# Reading a nanobody interface with Bsl4628, edit by edit

The starting design is a nanobody (VHH) that sits on a largely helical surface of the bacterial protein Bsl4628, using its three binding loops (CDRs) and part of its framework.

Target sequence: MHDVREKQREARRKIIRQWAKLPKDKRQSMEGISEFARTAAQQNEKAFVRSRRDPHEKIMGWLLPRAHL

Starting design: QVQLQESGGGLVQAGGSLRLSCAASERADNIIAMGWYRQAPGKEREFVATISGGGYLHYADSVKGRFTISRDNAKNTVYLQMNSLKPEDTAVYYCAALVRRGGIGYSYWGQGTQVTVSS

The predicted pose of the binder on its target:
């Protein structure tokens, strides 16, 4: 249980850092955020193996609040 | 193509409540997310709340516990219940939707509805 939570927290931090490094034009559209989130979900499948939520939707929930749309 | 129409804005005293509605003109088969953003005069547009296609909710820290987003699937309508309103909630509120069609994401924005919290 704690191991799974820690792995997901690590993935979340990594995904947000990777997103924040993108050029502004890639971070400031809903379409761009969605494309990044889909790729990040695929690249981090193991962090979401026990999640009941769709990984793409979960990542969107992390990124949309941080975006300046 | 999807058109979004907001309604329910208005003038309310601090501590009051409003309910915003956002009706979609057509059924969207693959909604990734729908939600609300707001923009006060002289400020950048900021996130308020989203509901995902799977029903997951997310809120800005400034509105948690006061605002509730919900969806009526039968009416293709998303709502924002705003309670305990403060003057700093004064803004134009925009509905937004992200829809996937044919593997491509498309965003749609409403015209906006004014919310003014006085006192």
């Amino acid at each position: 249980m704690h191991d799974v939570r820690e792995k997901q927290r690590e993935a979340r931090r990594k995904i947000i850092r990777q997103w924040a490094k993108l050029p502004k034009d890639k971070r400031q559209s809903m379409e761009g955020i969605s494309e990044f989130a889909r790729t990040a979900a695929q690249q981090n499948e193991k962090a979401f193996v026990r999640s009941r939520r769709d990984p793409h939707e979960k990542i969107m929930g992390w990124l949309l609040p941080r975006a300046h749309l | 193509q999807v058109q979004l129409q907001e309604s329910g804005g208005g003038l309310v005293q601090a501590g009051g409540s409003l309910r915003l509605s956002c009706a979609a003109s057509e059924r969207a088969d693959n909604i990734i997310a729908m939600g609300w953003y707001r923009q006060a005069p002289g400020k950048e547009r900021e996130f308020v709340a989203t509901i995902s296609g799977g029903g997951y909710l997310h809120y800005a820290d400034s509105v948690k516990g006061r605002f509730t987003i919900s969806r009526d699937n039968a009416k293709n309508t998303v709502y924002l219940q705003m309670n305990s309103l403060k003057p700093e909630d004064t803004a134009v509120y925009y509905c937004a939707a992200l829809v996937r069609r044919g593997g491509i994401g498309y965003s749609y924005w409403g015209q906006g509805t004014q919310v003014t919290v006085s006192s």

CDR1 touches target H56, CDR2 lies along target R53, E57 and G61, and CDR3 meets target M30 and E31. From the framework, F47 rests on target L64 and P65, E44 hydrogen-bonds to target H68, and Y37 and W109 cover target L69.

Numbering runs sequentially along each chain and follows no antibody scheme. All structures and binding outcomes here are computed predictions, with no experiment behind them.

## Round 1: I32E

In CDR1, I32 leans against target H56. Changing it to glutamate is favored by the calculation, and the edit is kept. E32 hydrogen-bonds to target S34 and forms a salt bridge with R38 on the same helix, which probably suits this polar patch better than a hydrocarbon does. Elsewhere, binder E44, T50 and Y56 gain packing, while G54 loses a backbone hydrogen bond to target E57.

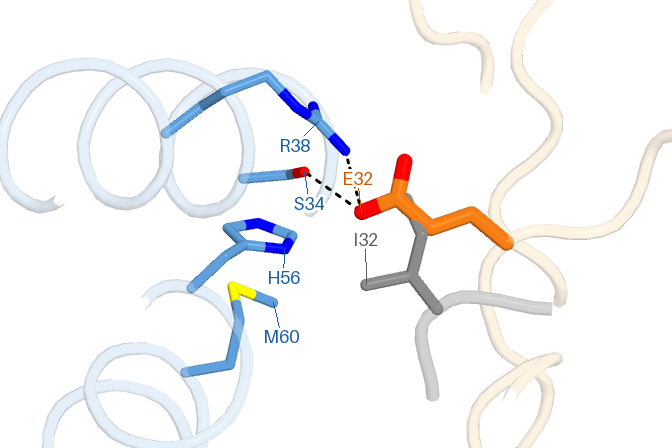
I32E with target S34, R38, H56 and M60; the old side chain is gray, the new one orange and the target's residues blue. Each close-up shows one of several predicted models, with close polar atoms joined by dashes; the text follows the consensus of the predictions, so the two can differ.

## Round 2: S52R

S52 in CDR2, which only brushes target E57, becomes arginine. The variant ranks far worse than the best design so far and is dropped. It has no reliable modelled pose. Although arginine could pair with a glutamate, it may be too long for this space.

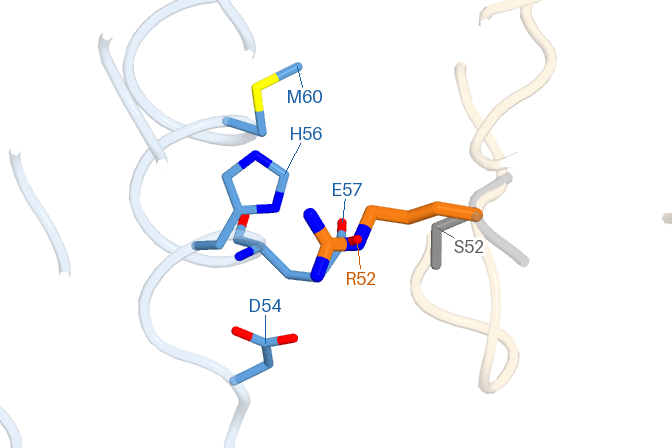
S52R laid onto the earlier pose, with target D54, H56, E57 and M60.

## Round 3: S107D

Aspartate replaces CDR3's S107, which hydrogen-bonds to target E31 through both backbone and side chain. This is predicted to strengthen binding and is carried forward. D107 packs against target S29 and M30 and hydrogen-bonds to the backbone of M30 and E31. Those residues begin a helix, where exposed backbone NH groups likely welcome a negative charge.

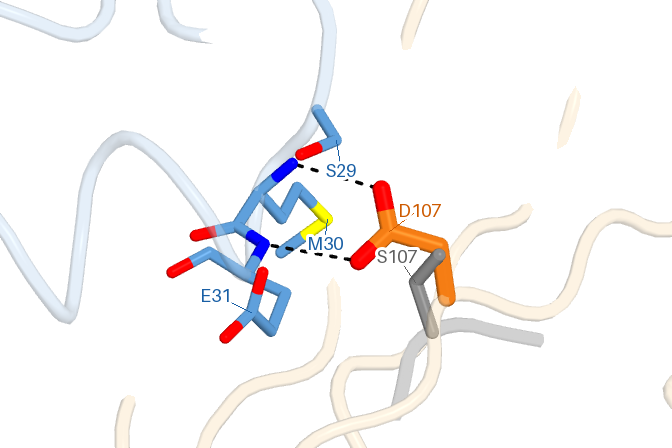
S107D with target S29, M30 and E31.

## Round 4: L98H

CDR3's L98 lies against target M30 and E31. Histidine here is strongly disfavored by the calculation, so leucine stays. The variant cannot be placed with confidence; a polar ring may be a poor partner for the greasy methionine.

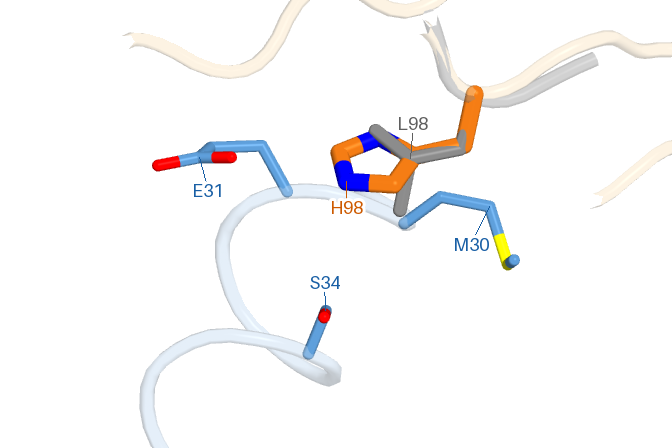
L98H with target M30, E31 and S34.

## Round 5: H58D

H58 in CDR2 hydrogen-bonds to target E57, backbone included, and touches target G61 and L64. With aspartate instead, the design ranks far worse. No dependable pose emerges, plausibly because the edit removes a hydrogen-bond donor and sets one acid beside another.

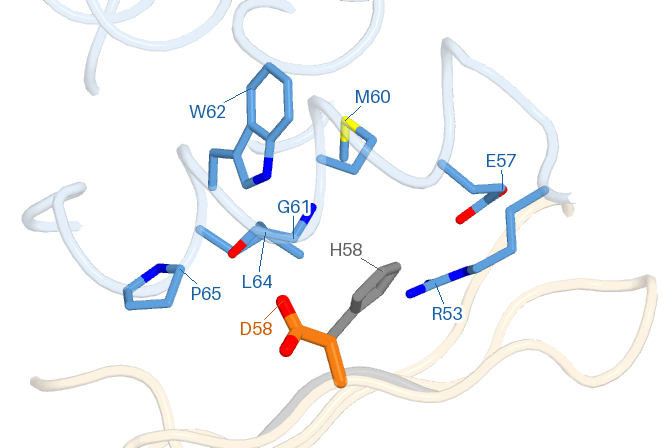
H58D laid onto the earlier pose, with target residues including E57, G61 and L64.

## Round 6: G105A

Alanine adds a methyl group to CDR3's G105, which grazes target E31. The edit is predicted to weaken binding greatly. A105 does pack against E31, so the contacts don't explain the loss. Perhaps the loop needs a backbone shape that glycine adopts more easily.

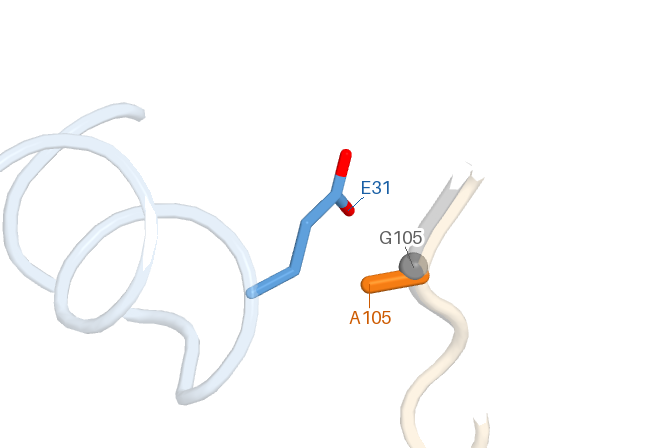
G105A beside target E31.

## Round 7: L57E

The binder's L57, in CDR2, scarcely reaches target R53. Swapping it for glutamate leaves the ranking about level, and leucine is retained. The new side chain is just as peripheral and forms no salt bridge, which may be why its charge matters little.

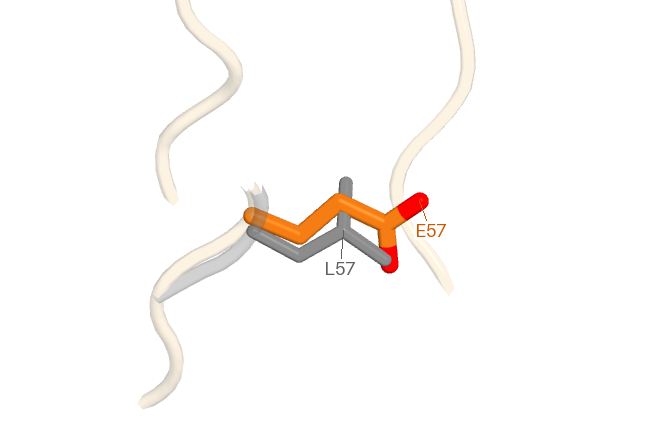
L57E, with no target residue close enough to draw.

## Round 8: R100E

R100 in CDR3 sits near another positive charge, target R38. Reversing its charge with glutamate ranks far worse. The pose is uncertain, but the same target helix carries the acidic E31 and E35, so the edit may introduce more repulsion than it relieves.

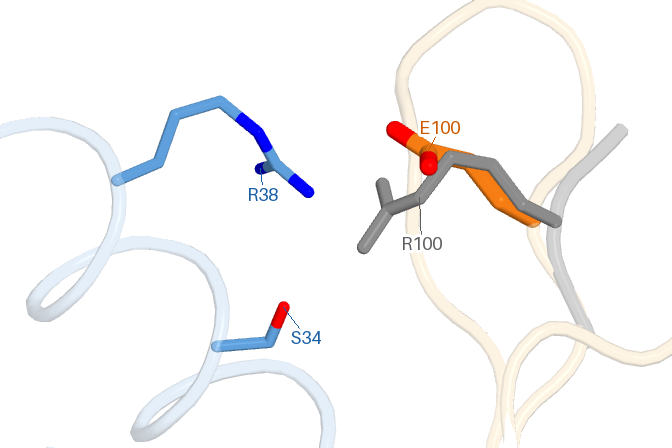
R100E laid onto the earlier pose, with target S34 and R38.

## Round 9: E32S

Serine takes the place of binder E32, the partner of target S34 and R38. The calculation heavily disfavors it and yields no trustworthy pose. A short, neutral side chain cannot keep the salt bridge, a likely cause.

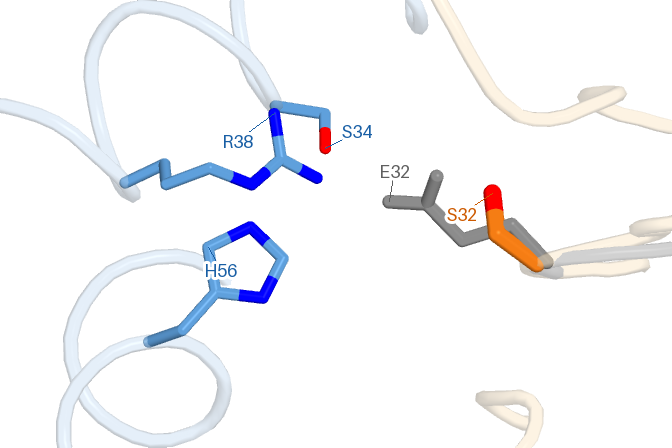
E32S laid onto the earlier pose, with target S34, R38 and H56.

## Round 10: L98S

Binder L98, still resting on target M30 and E31, becomes serine. Predicted binding weakens sharply, and the nanobody's placement is unclear. With both histidine and serine faring badly, leucine's hydrophobic surface seems to be what counts.

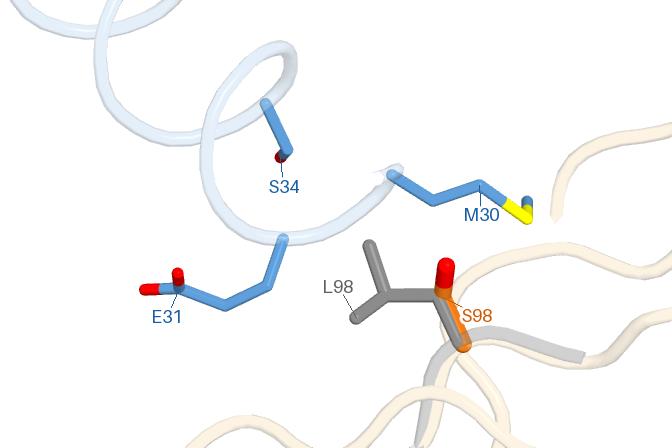
L98S laid onto the earlier pose, with target M30, E31 and S34.

## Round 11: S52R

This edit now comes in a design carrying D107, where binder S52 hydrogen-bonds to target E57. Arginine again ranks far worse, without a convincing pose. The repeat supports the idea that room here is limited.

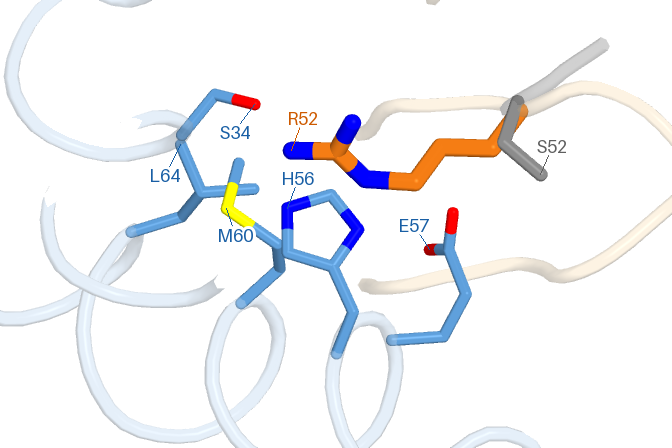
S52R laid onto the earlier pose, with target S34, H56, E57, M60 and L64.

## Round 12: G105Y

Tyrosine replaces binder G105, at the fringe of target E31. The result is strongly disfavored by the calculation. There is no reliable pose to inspect, though a bulky ring could well disturb a loop that does not accept even alanine.

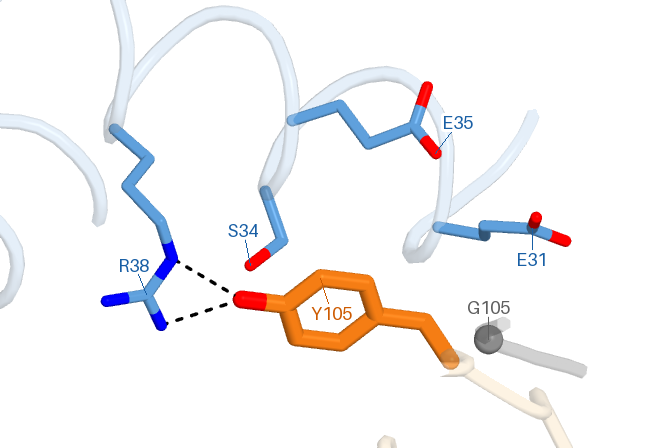
G105Y with target E31, S34, E35 and R38.

## Round 13: E32G

Glycine removes the side chain that links binder E32 to target S34 and R38. This ranks far below the best design so far. G32 makes no lasting target contact, and binder R100 is no longer near R38. As with serine, the missing salt bridge is the probable cost.

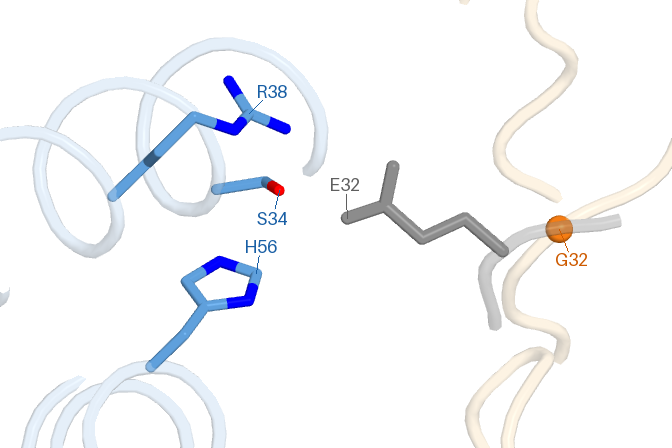
E32G with target S34, R38 and H56.

## Round 14: A97Y

A97 in CDR3 has only a glancing contact with target M30. Enlarging it to tyrosine ranks worse. The ring engages M30 no more than alanine does, so the contacts leave the decline unexplained.

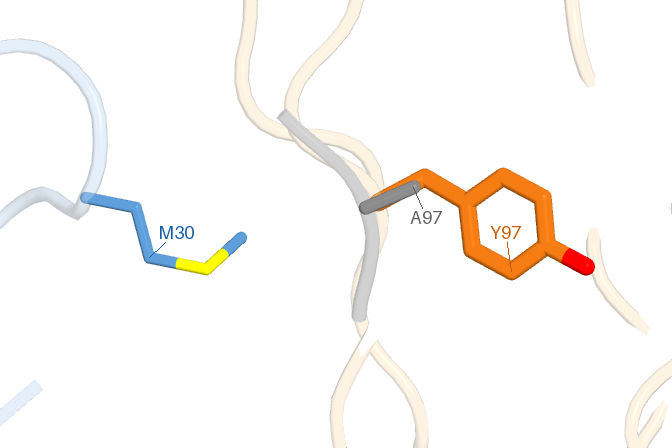
A97Y beside target M30.

## Round 15: G105K

Lysine brings a positive charge to binder G105, which skims target E31. Binding is predicted to be much weaker. K105 packs against E31 and hydrogen-bonds to target S34, but binder E32 loses its salt bridge to target R38. The new contacts may come at the expense of a more valuable one, on top of losing glycine.

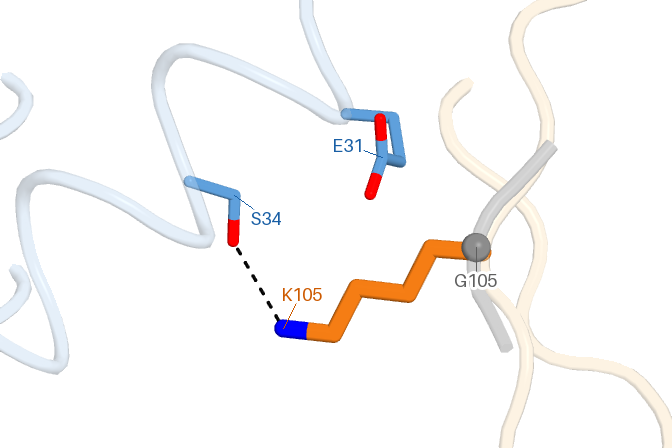
G105K with target E31 and S34.

## Round 16: Y106R

CDR3's Y106, in marginal contact with target E31, becomes arginine. The calculation favors this edit, and it joins E32 and D107 in the best design so far. R106 also hardly touches E31, so direct contacts don't account for the gain. Longer-range attraction to the target's nearby acids is one possibility.

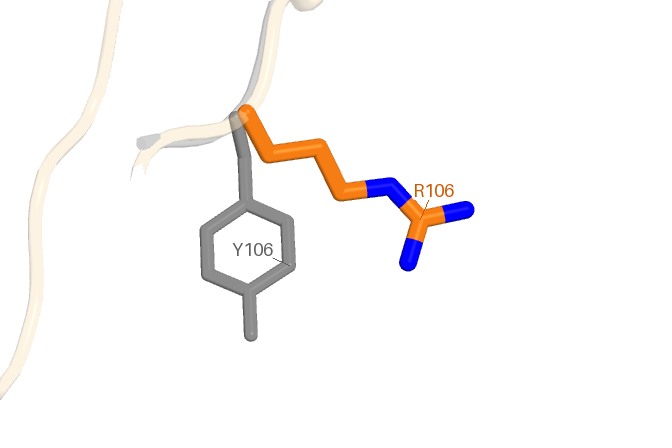
Y106R, with no target residue close enough to draw.

## Round 17: G105P

Proline goes in at binder G105, still just within reach of target E31. The design ranks far worse. P105 presses against target E31 and E35, while binder T50 loses its packing with target L64 and binder H58 its hydrogen bond to the backbone of target E57. A stiffer loop may shift the whole nanobody.

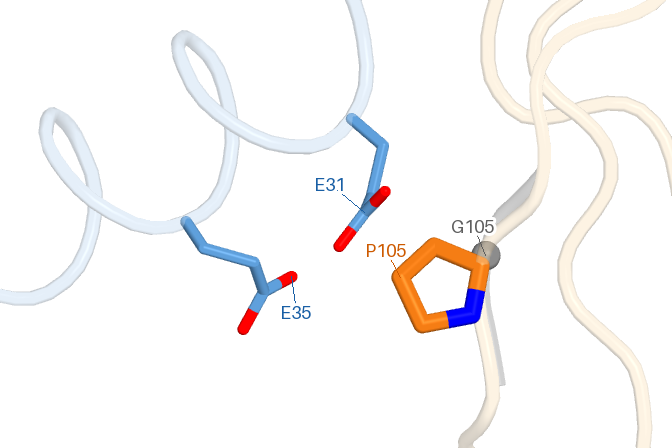
G105P with target E31 and E35.

## Round 18: D107R

Binder D107, nestled against target S29 and the backbone of M30 and E31, is switched to arginine. A large weakening of binding is predicted, with no well-defined pose. Arginine's side chain cannot accept hydrogen bonds from backbone NH groups, and its charge probably suits the start of a helix poorly.

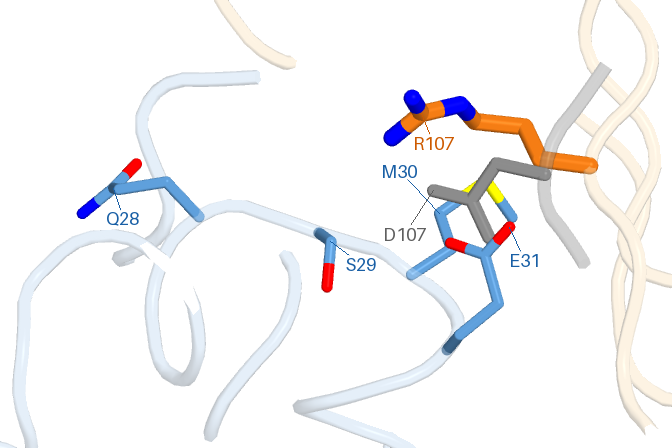
D107R with target Q28, S29, M30 and E31.

## Round 19: Y56D

Y56 in CDR2 spreads across target R53, D54 and E57. Aspartate ranks about the same, so tyrosine stays. D56 forms a salt bridge with R53 but also lies against the like-charged E57, and binder S52 loses its hydrogen bond to that residue. Gains and losses appear to cancel.

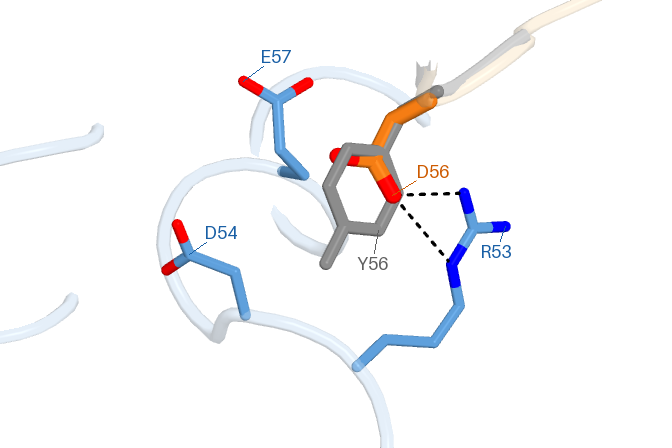
Y56D with target R53, D54 and E57.

## The final design: I32E, Y106R and S107D

The best design overall carries these three edits. It ranks far better than the start, and its predicted interface is confident.

Final sequence: QVQLQESGGGLVQAGGSLRLSCAASERADNIEAMGWYRQAPGKEREFVATISGGGYLHYADSVKGRFTISRDNAKNTVYLQMNSLKPEDTAVYYCAALVRRGGIGRDYWGQGTQVTVSS

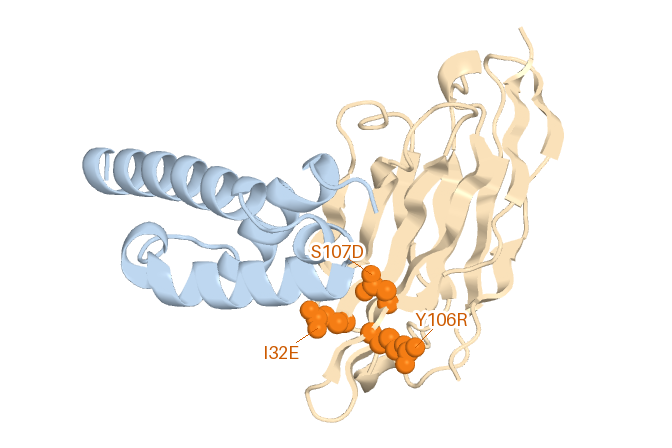
The final complex, with the target pale blue, the binder pale orange and the side chains changed by I32E, Y106R and S107D as orange spheres.

## What this target wants from a binder

The predictions favor two well-placed acids on the binder: glutamate at 32 to reach target S34 and R38, and aspartate at 107 to meet the backbone of target M30 and E31. In CDR3 they also prefer hydrophobic leucine at 98, against target M30, and arginine at 100 and 106. In the final model R100 forms a salt bridge with target E35, despite lying near R38.

In CDR2, the predictions favor a small serine at 52 and histidine at 58, both hydrogen-bonding to target E57, while binder positions 56 and 57 each tolerate an acid. Binder Y37, F47, T50 and W109 cover target L64, P65 and L69, though no edit tests them.

The changes to avoid, by these calculations, are shortening the binder's E32, making L98 polar, putting an acid at 58, adding bulk at 52 or 97, and reversing the charge at 100 or 107. Glycine is preferred at 105, where every replacement tried ranks far worse, even those that add contacts.